User: The target is a winged helix-turn-helix transcriptional regulator from an Actinomycetes bacterium, possibly just one domain: MSYTDLGKATGLSTSAVHQRVKRLEQRGLIQGYGATINHAEVGLPLTAFISIRPIDPSQPDDCPERLEGITEIESCWSVAGEESYVLKVRSTTPHALEELLARIRSAANVSTRTTIVLSTYYENRPLS

The starting nanobody is: EVQLVESGGGLVQAGGSLRLSCVASGITGNRGYMAWYRQPPGNERDWVATILGGKTYLADSVKGRFTVSRDNAKNTLYLQMNSLEPEDTATYYCWDLYEDIWGQGTLVTVSS

Predicted complex (target, then binder):
Amino acid sequence: MSYTDLGKATGLSTSAVHQRVKRLEQRGLIQGYGATINHAEVGLPLTAFISIRPIDPSQPDDCPERLEGITEIESCWSVAGEESYVLKVRSTTPHALEELLARIRSAANVSTRTTIVLSTYYENRPLS
Amino acid sequence: EVQLVESGGGLVQAGGSLRLSCVASGITGNRGYMAWYRQPPGNERDWVATILGGKTYLADSVKGRFTVSRDNAKNTLYLQMNSLEPEDTATYYCWDLYEDIWGQGTLVTVSS
Repeated sequence: MSYTDLGKATGLSTSAVHQRVKRLEQRGLIQGYGATINHAEVGLPLTAFISIRPIDPSQPDDCPERLEGITEIESCWSVAGEESYVLKVRSTTPHALEELLARIRSAANVSTRTTIVLSTYYENRPLS
Repeated sequence: EVQLVESGGGLVQAGGSLRLSCVASGITGNRGYMAWYRQPPGNERDWVATILGGKTYLADSVKGRFTVSRDNAKNTLYLQMNSLEPEDTATYYCWDLYEDIWGQGTLVTVSS
């Protein structure tokens, strides 16, 4: 989306849009830009949320660092509850997802509980 | 507590058919993710089929011969096995993804 397009949507001049976007970036409210991808069209039709819990809680909690190299993990959140983290992953097939779970368990020494997405009704909607 | 119980295994001649059932009790009786695996004698457990909501997935070795389906009202997963070959001899296990649990298995023996 161009600054001209944003100007049309907001009623601001292109120069005013530039200034406001820059201010948001400087404040950390805009952390980056990216495209929205149709994951089914690029061969990643399966989405799952994986709750993980360290098998040995006496060890340092470094699960996000241990998992950083697994590119199927789109998001990793620290959460309250019985599990310590929730991962959002994208995968190709059910079998590939099962193999991914094994890789996650091994890399971070965690147990997993997986919720698979059956349908997406909306996702990443702009807050307004 | 979720429990999985398989049934329908037995002895069948090559070319024959069997239908396996896996009855789930507990909280998994919806459009979940369930699978069939099999363990041939003396071998590791191999993936056979998966149902995910309304979609089905089959291993290449069984495509065209096996069908997986689910009766949500009965919380039952089925594996229809047609054109059975001696290589299909195995203990067949039902697996539930959400709880990560397995049934005890049902033995299928295909004689030549």

Where do they meet?

Advisor: The nanobody covers a target helix bearing Pro94, His95 and Glu98, a strand bearing Arg113, Thr114 and Ile116, and Leu118 in a loop. Numbering is sequential along each chain, without an antibody scheme. Every structure here is computed, and every binding outcome is inferred from those models rather than measured. Mutations are always in the binder and are made on the template, the best design so far.

User: Binder Tyr33, in CDR1, hydrogen-bonds to the target's Glu98 and Pro94 backbone and rests against Pro94 and Ile116. Binder Leu97, in CDR3, touches target Thr114. What about Tyr33 to Glu with Leu97 to Tyr?

Advisor: Predicted binding is weaker, and no reliable pose emerges. Glutamate may be repelled by target Glu98, though the bulkier tyrosine could also contribute.

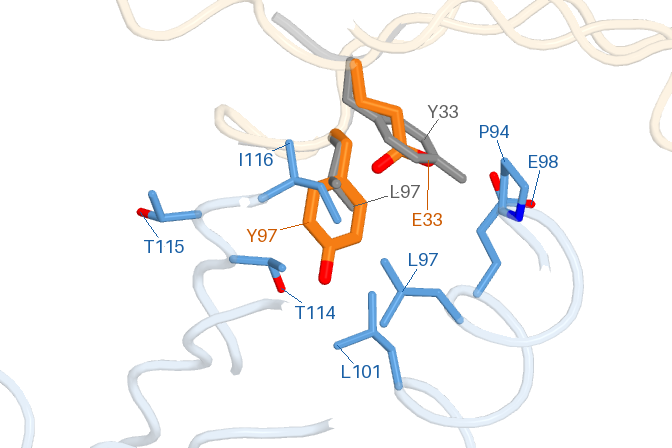
Tyr33 to Glu and Leu97 to Tyr, overlaid on the template's pose near target Pro94, Glu98 and Thr114, with old side chains gray, new ones orange and target residues blue. Dashes in these pictures mark polar contacts in a single prediction; the discussion ignores those that don't recur across predictions.

User: What about Arg31 to Leu with Tyr98 to Gln? Arg31 lies against target Leu118, and Tyr98 against target Arg113 and Thr114.

Advisor: Predicted affinity is essentially unchanged, so the template stays. Leu31 makes no lasting contact, while Gln98 forms a backbone-to-backbone hydrogen bond with target Thr114. Binder Trp95 and Leu97 reach target Leu101, and the latter also meets Ile116. These gains may offset the lost packing.

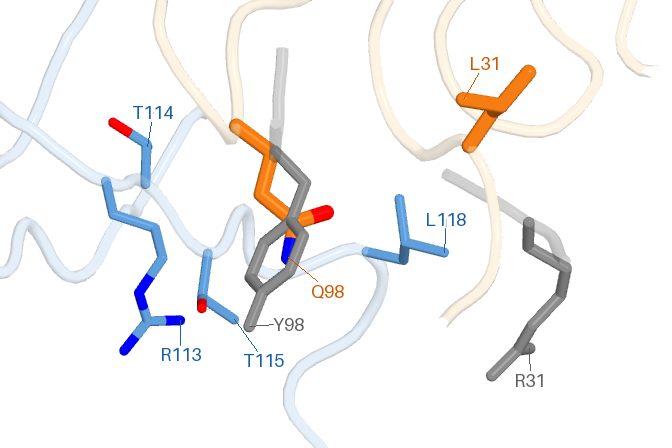
Arg31 to Leu and Tyr98 to Gln, with target Arg113, Thr114 and Leu118.

User: Tyr57, in CDR2, sits against target Pro94. How does Tyr57 to Lys fare with Tyr98 to Asn?

Advisor: This is a poorer predicted binder, with no dependable placement. Aromatic rings stack well on proline, so losing that ring is a plausible cost, but Asn98 may share responsibility.

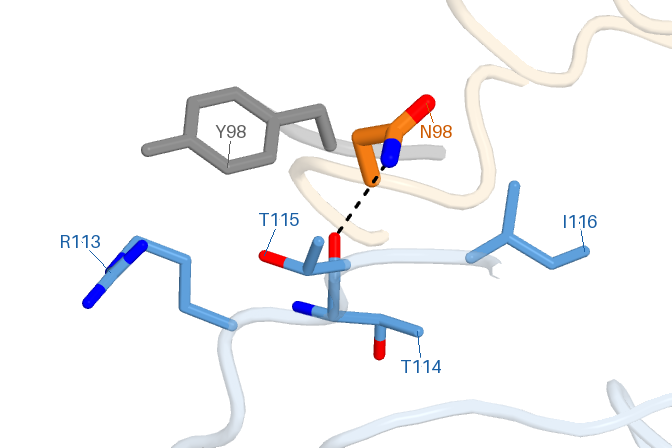
Tyr98 to Asn beside target Arg113 and Thr114.

User: Leu52, in CDR2, contacts target Ile116 and Leu118. Suppose Leu52 to Tyr is paired with Leu97 to Phe, beside target Thr114.

Advisor: The design is predicted to bind more weakly, and its pose is uncertain. Both mutations put rings where leucines fit, so either might crowd the target strand.

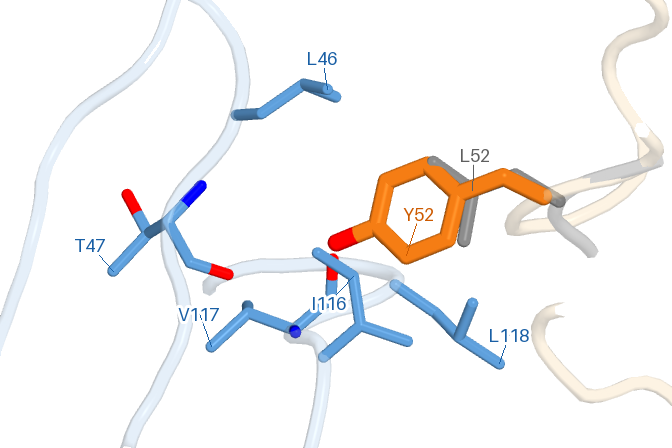
Leu52 to Tyr, overlaid on the template's pose near target Ile116 and Leu118.

User: Ala35 only grazes target Glu98. What happens with Ala35 to Arg and Tyr98 to Thr?

Advisor: Predicted affinity falls, and the model cannot settle on a complex. Arginine could in principle pair with the glutamate, but it may be too long for alanine's space. Threonine's share is unknown.

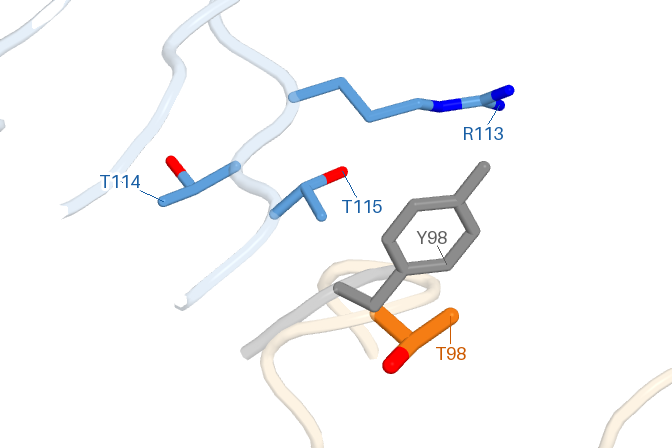
Tyr98 to Thr, overlaid on the template's pose near target Arg113 and Thr114.

User: What about Tyr33 to Trp and Tyr98 to Phe, both aromatic swaps?

Advisor: Predicted binding is weaker, with no trustworthy pose. Tryptophan is larger and lacks the hydroxyl that tyrosine offers to target Pro94 and Glu98, so a ring alone may be insufficient there. Phe98's effect cannot be separated.

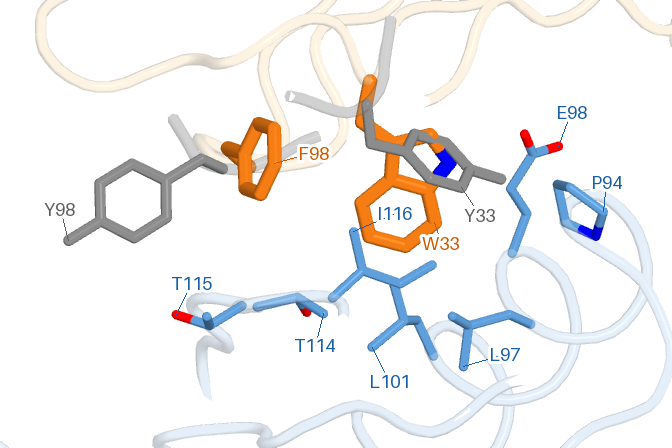
Tyr33 to Trp and Tyr98 to Phe, with target Pro94, Glu98 and Thr114.

User: And Tyr33 to Asp with Leu97 to Arg?

Advisor: The result is a poorer predicted binder that finds no clear position. Aspartate would bring negative charge toward target Glu98, and arginine would put a charge near target Leu97, Leu101 and Ile116. Either could be unfavorable.

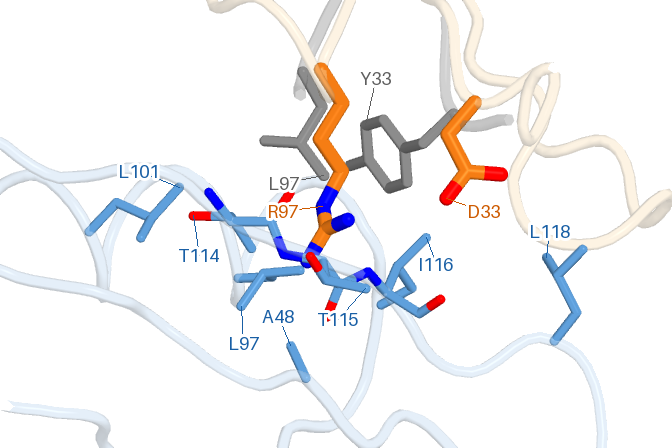
Tyr33 to Asp and Leu97 to Arg, overlaid on the template's pose near target Leu101, Thr114 and Ile116.

User: Binder Leu97 and Tyr98 both touch target Thr114. What do Leu97 to Asn and Tyr98 to Leu do?

Advisor: Predicted affinity drops, and the contacts cannot be read reliably. Polar asparagine probably suits the largely nonpolar surroundings less well than leucine, although Leu98 may matter too.

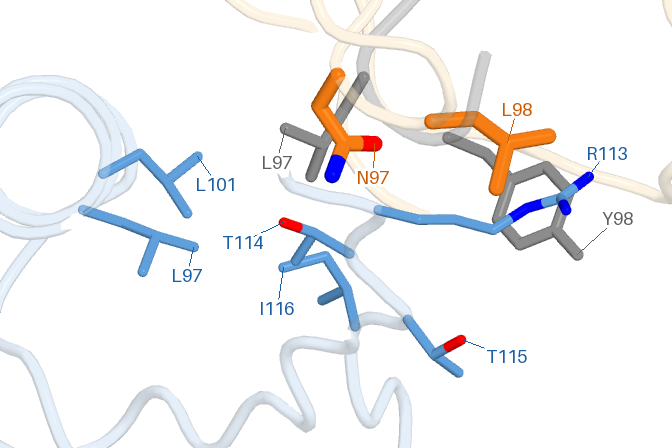
Leu97 to Asn and Tyr98 to Leu, with target Leu101, Arg113 and Thr114.

User: Tyr33 and Tyr57 both lie against target Pro94. What about Tyr33 to Gly with Tyr57 to Leu?

Advisor: This design is predicted to bind more weakly and has no convincing pose. It removes both rings from the proline, along with Tyr33's hydrogen bonds, which likely costs it an anchor.

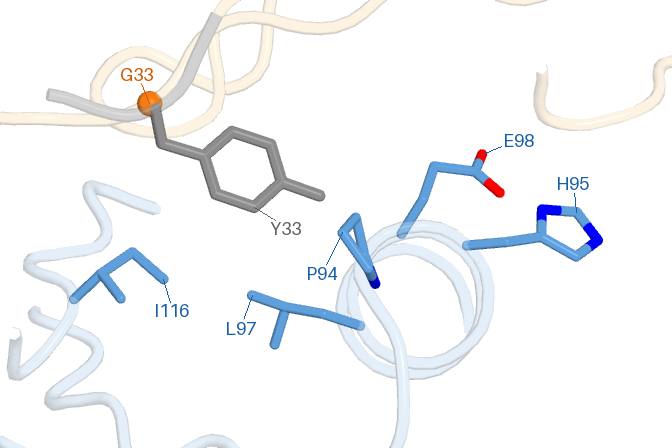
Tyr33 to Gly near target Pro94, Glu98 and Ile116.

User: In CDR3, Glu99 forms a salt bridge with target Arg113, and Asp100 just brushes target Arg105. How about Glu99 to Asp and Asp100 to Trp?

Advisor: Predicted binding is stronger, and this becomes the template. Asp99 keeps the salt bridge, while Trp100 spreads over target Leu101, Ala102 and Arg105. Binder Thr50 gains a hydrogen bond to target Glu98, and binder Tyr98 a backbone one to Thr114. The broad indole ring covering more of the helix is the likeliest reason, though it is not tested alone.

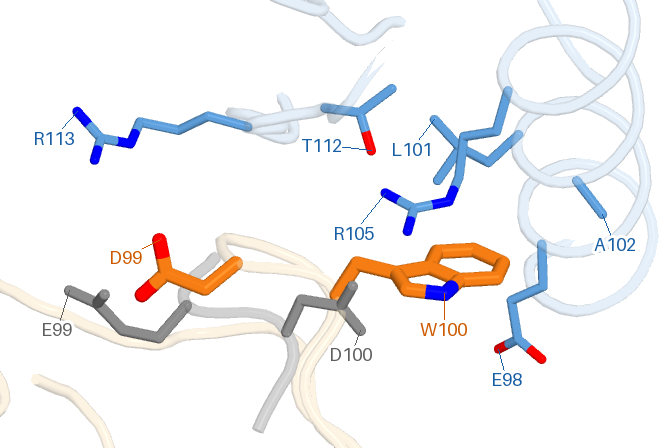
Glu99 to Asp and Asp100 to Trp, with target Leu101, Ala102, Arg105 and Arg113.

User: Binder Leu97 now touches target Leu101 and Thr114, while Tyr98 lies along Arg113 and Thr114. What about Leu97 to Asp with Tyr98 to His?

Advisor: Predicted affinity falls sharply, and no credible pose remains. Burying aspartate's charge against a leucine is costly, which makes it the more likely culprit.

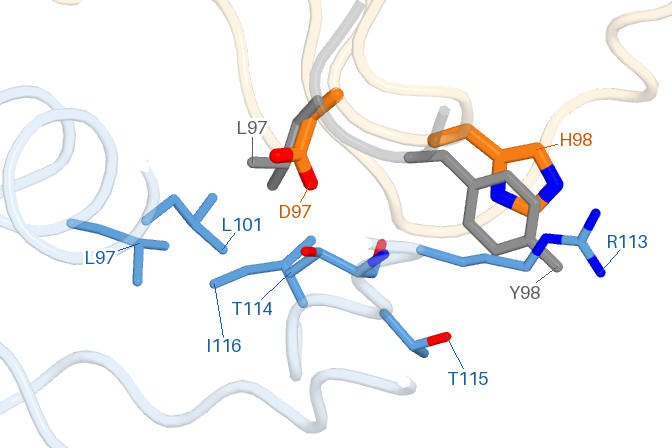
Leu97 to Asp and Tyr98 to His, overlaid on the template's pose near target Leu101, Arg113 and Thr114.

User: Neither Gly32 in CDR1 nor Thr56 in CDR2 keeps contact with the target. What of Gly32 to Pro and Thr56 to Ile?

Advisor: This is a better predicted binder, so both mutations carry forward. Pro32 meets target Leu118, Ile56 stays out of contact, and Asp99 loses its salt bridge to target Arg113. Proline may help by adding nonpolar contact or stiffening the loop, and the bridge appears dispensable.

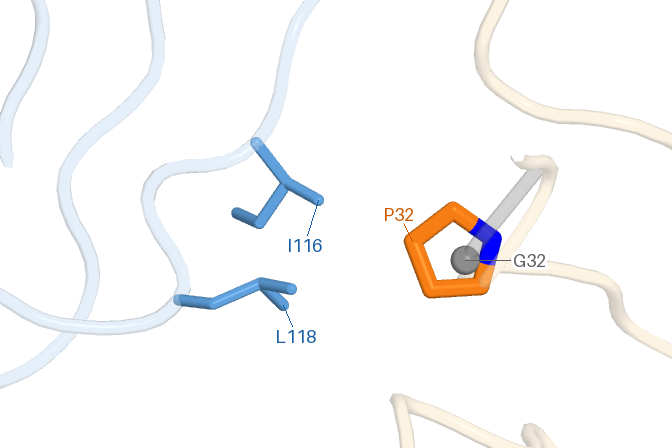
Gly32 to Pro beside target Ile116 and Leu118.

User: Lys55 has no regular partner, while Tyr98 touches target Arg113 and bonds to Thr114 through its backbone. What about Lys55 to Glu with Tyr98 to His?

Advisor: The design is predicted to bind more tightly and becomes the template. His98 keeps both interactions, Glu55 has no lasting contact, and binder Trp95 gains target Leu101. The contacts leave the improvement largely unexplained. Histidine is evidently tolerated here, which supports blaming Asp97 earlier.

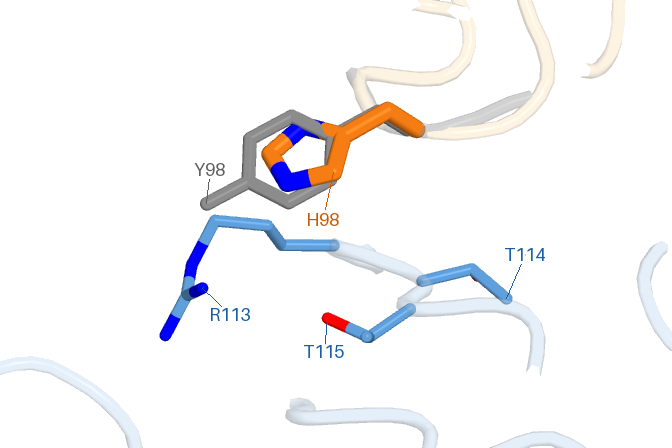
Tyr98 to His beside target Arg113 and Thr114.

User: With binder Leu97 against target Thr114 and His98 against Arg113, how do Leu97 to Ile and His98 to Tyr fare?

Advisor: Predicted binding is much weaker. Yet Ile97 touches target Leu97, Leu101 and Thr114, Tyr98 keeps histidine's interactions, and binder Tyr37 gains packing against target Glu98. The contacts do not explain the drop. Since tyrosine served in earlier templates, isoleucine's branching near the backbone is a suspect, but the reversion may also count.

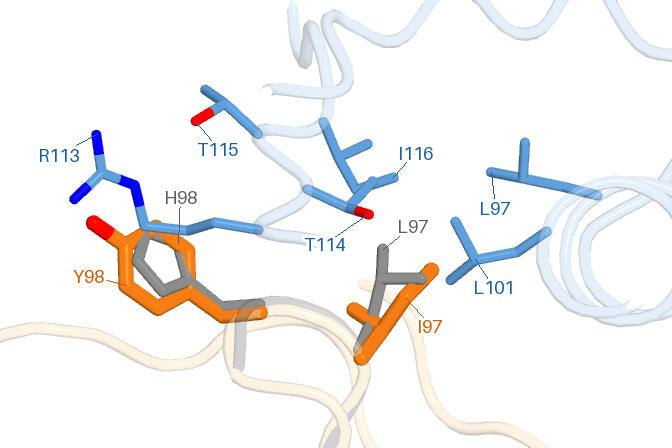
Leu97 to Ile and His98 to Tyr, with target Leu97, Leu101, Arg113 and Thr114.

User: Gly53, in CDR2, has no stable target contact. What happens with Gly53 to Val and His98 to Arg?

Advisor: Predicted affinity rises, and both mutations join the template. Val53 settles against target Leu118 as Pro32 loses that contact. Arg98 no longer rests on target Arg113 but keeps the backbone bond to Thr114. Valine may be the better partner for that leucine, though neither mutation is isolated.

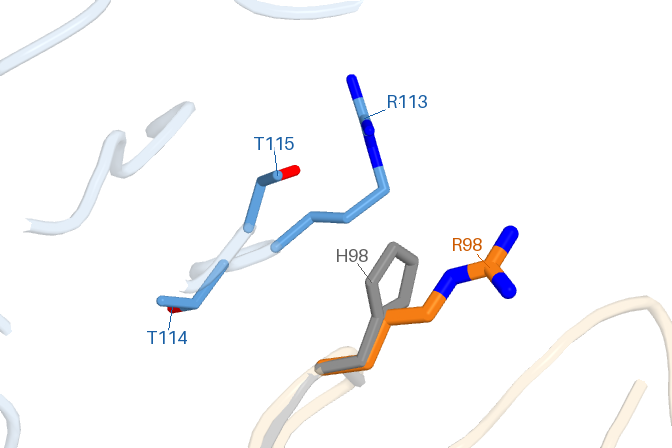
His98 to Arg beside target Arg113 and Thr114.

User: Ala35 still skims target Glu98, and Trp100 covers target Leu101, Ala102 and Arg105. What about Ala35 to His with Trp100 to Asn?

Advisor: This is a far poorer predicted binder, without a well-defined pose. Asparagine cannot cover the helix as tryptophan does, and histidine may crowd position 35, as arginine may have. Either or both could be responsible.

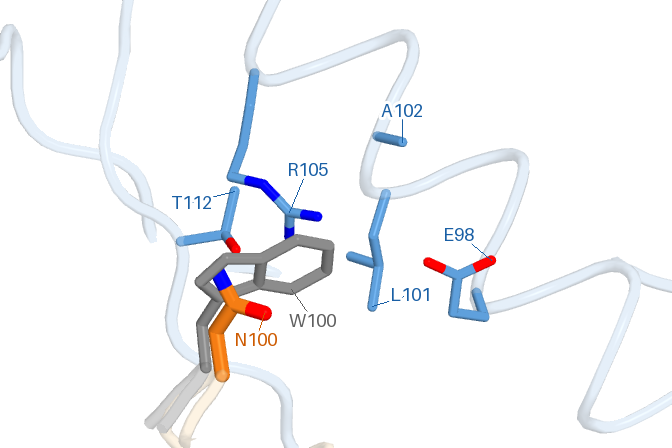
Trp100 to Asn near target Leu101, Ala102 and Arg105.

User: Pro32 now only brushes target Ile116. What about Pro32 to Ser with Ala35 to Ser?

Advisor: Predicted binding is about the same, so the template stands. Ser32 makes no persistent contact, and Ser35 hydrogen-bonds to target Glu98. A small residue seems to fit at 35, and either proline matters little by now or the two effects cancel.

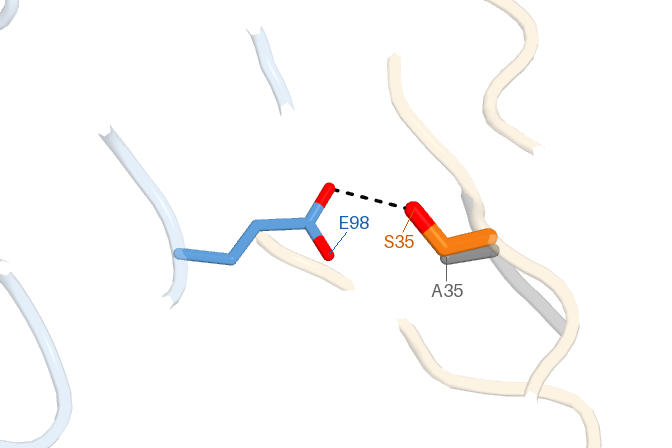
Ala35 to Ser beside target Glu98.

User: Which design is best overall?

Advisor: It is the template carrying Pro32, Val53, Glu55, Ile56, Arg98, Asp99 and Trp100. It is predicted to bind far more tightly than the start, with a confidently modelled interface.

Its sequence is: EVQLVESGGGLVQAGGSLRLSCVASGITGNRPYMAWYRQPPGNERDWVATILVGEIYLADSVKGRFTVSRDNAKNTLYLQMNSLEPEDTATYYCWDLRDWIWGQGTLVTVSS

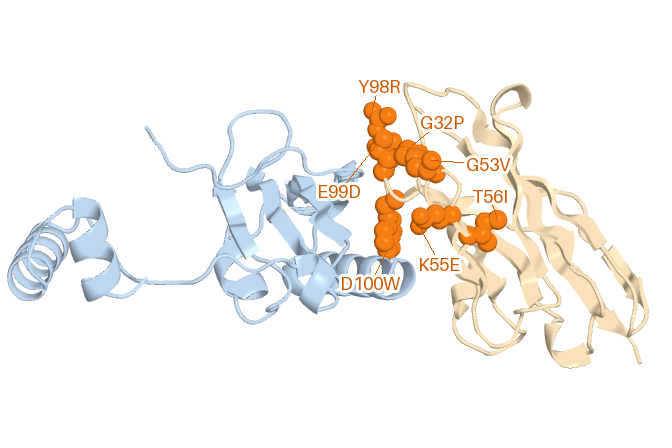
The whole final complex, with the target pale blue, the binder pale orange and side chains that differ from the start as orange spheres.

User: What does this target want from a binder?

Advisor: On the target helix, the predictions favor aromatic rings and uncharged hydrogen-bond donors. Binder Tyr33 supplies both, bonding to target Glu98 and the Pro94 backbone. Tyr37 and Thr50 also bond to that glutamate, Tyr57 covers the proline, and Trp47 meets target His95. Binder Trp95 lies on target Glu98 and Leu101, and Trp100 extends the coverage to Ala102 and Arg105.

Along the target strand and loop, they favor aliphatic side chains: binder Leu52 against Ile116, Val53 against Leu118, and Leu97 against Thr114. Binder position 98 bonds to target Thr114 through its backbone and accepts several side chains, while a salt bridge to target Arg113 seems optional.

The predictions argue against replacing binder Tyr33 or Leu97, especially with charged residues, and against bulk at position 35. Losing Tyr57 or Trp100, or putting a ring at 52, also looks unfavorable. All these mutations come in pairs, so each position's individual role remains an inference.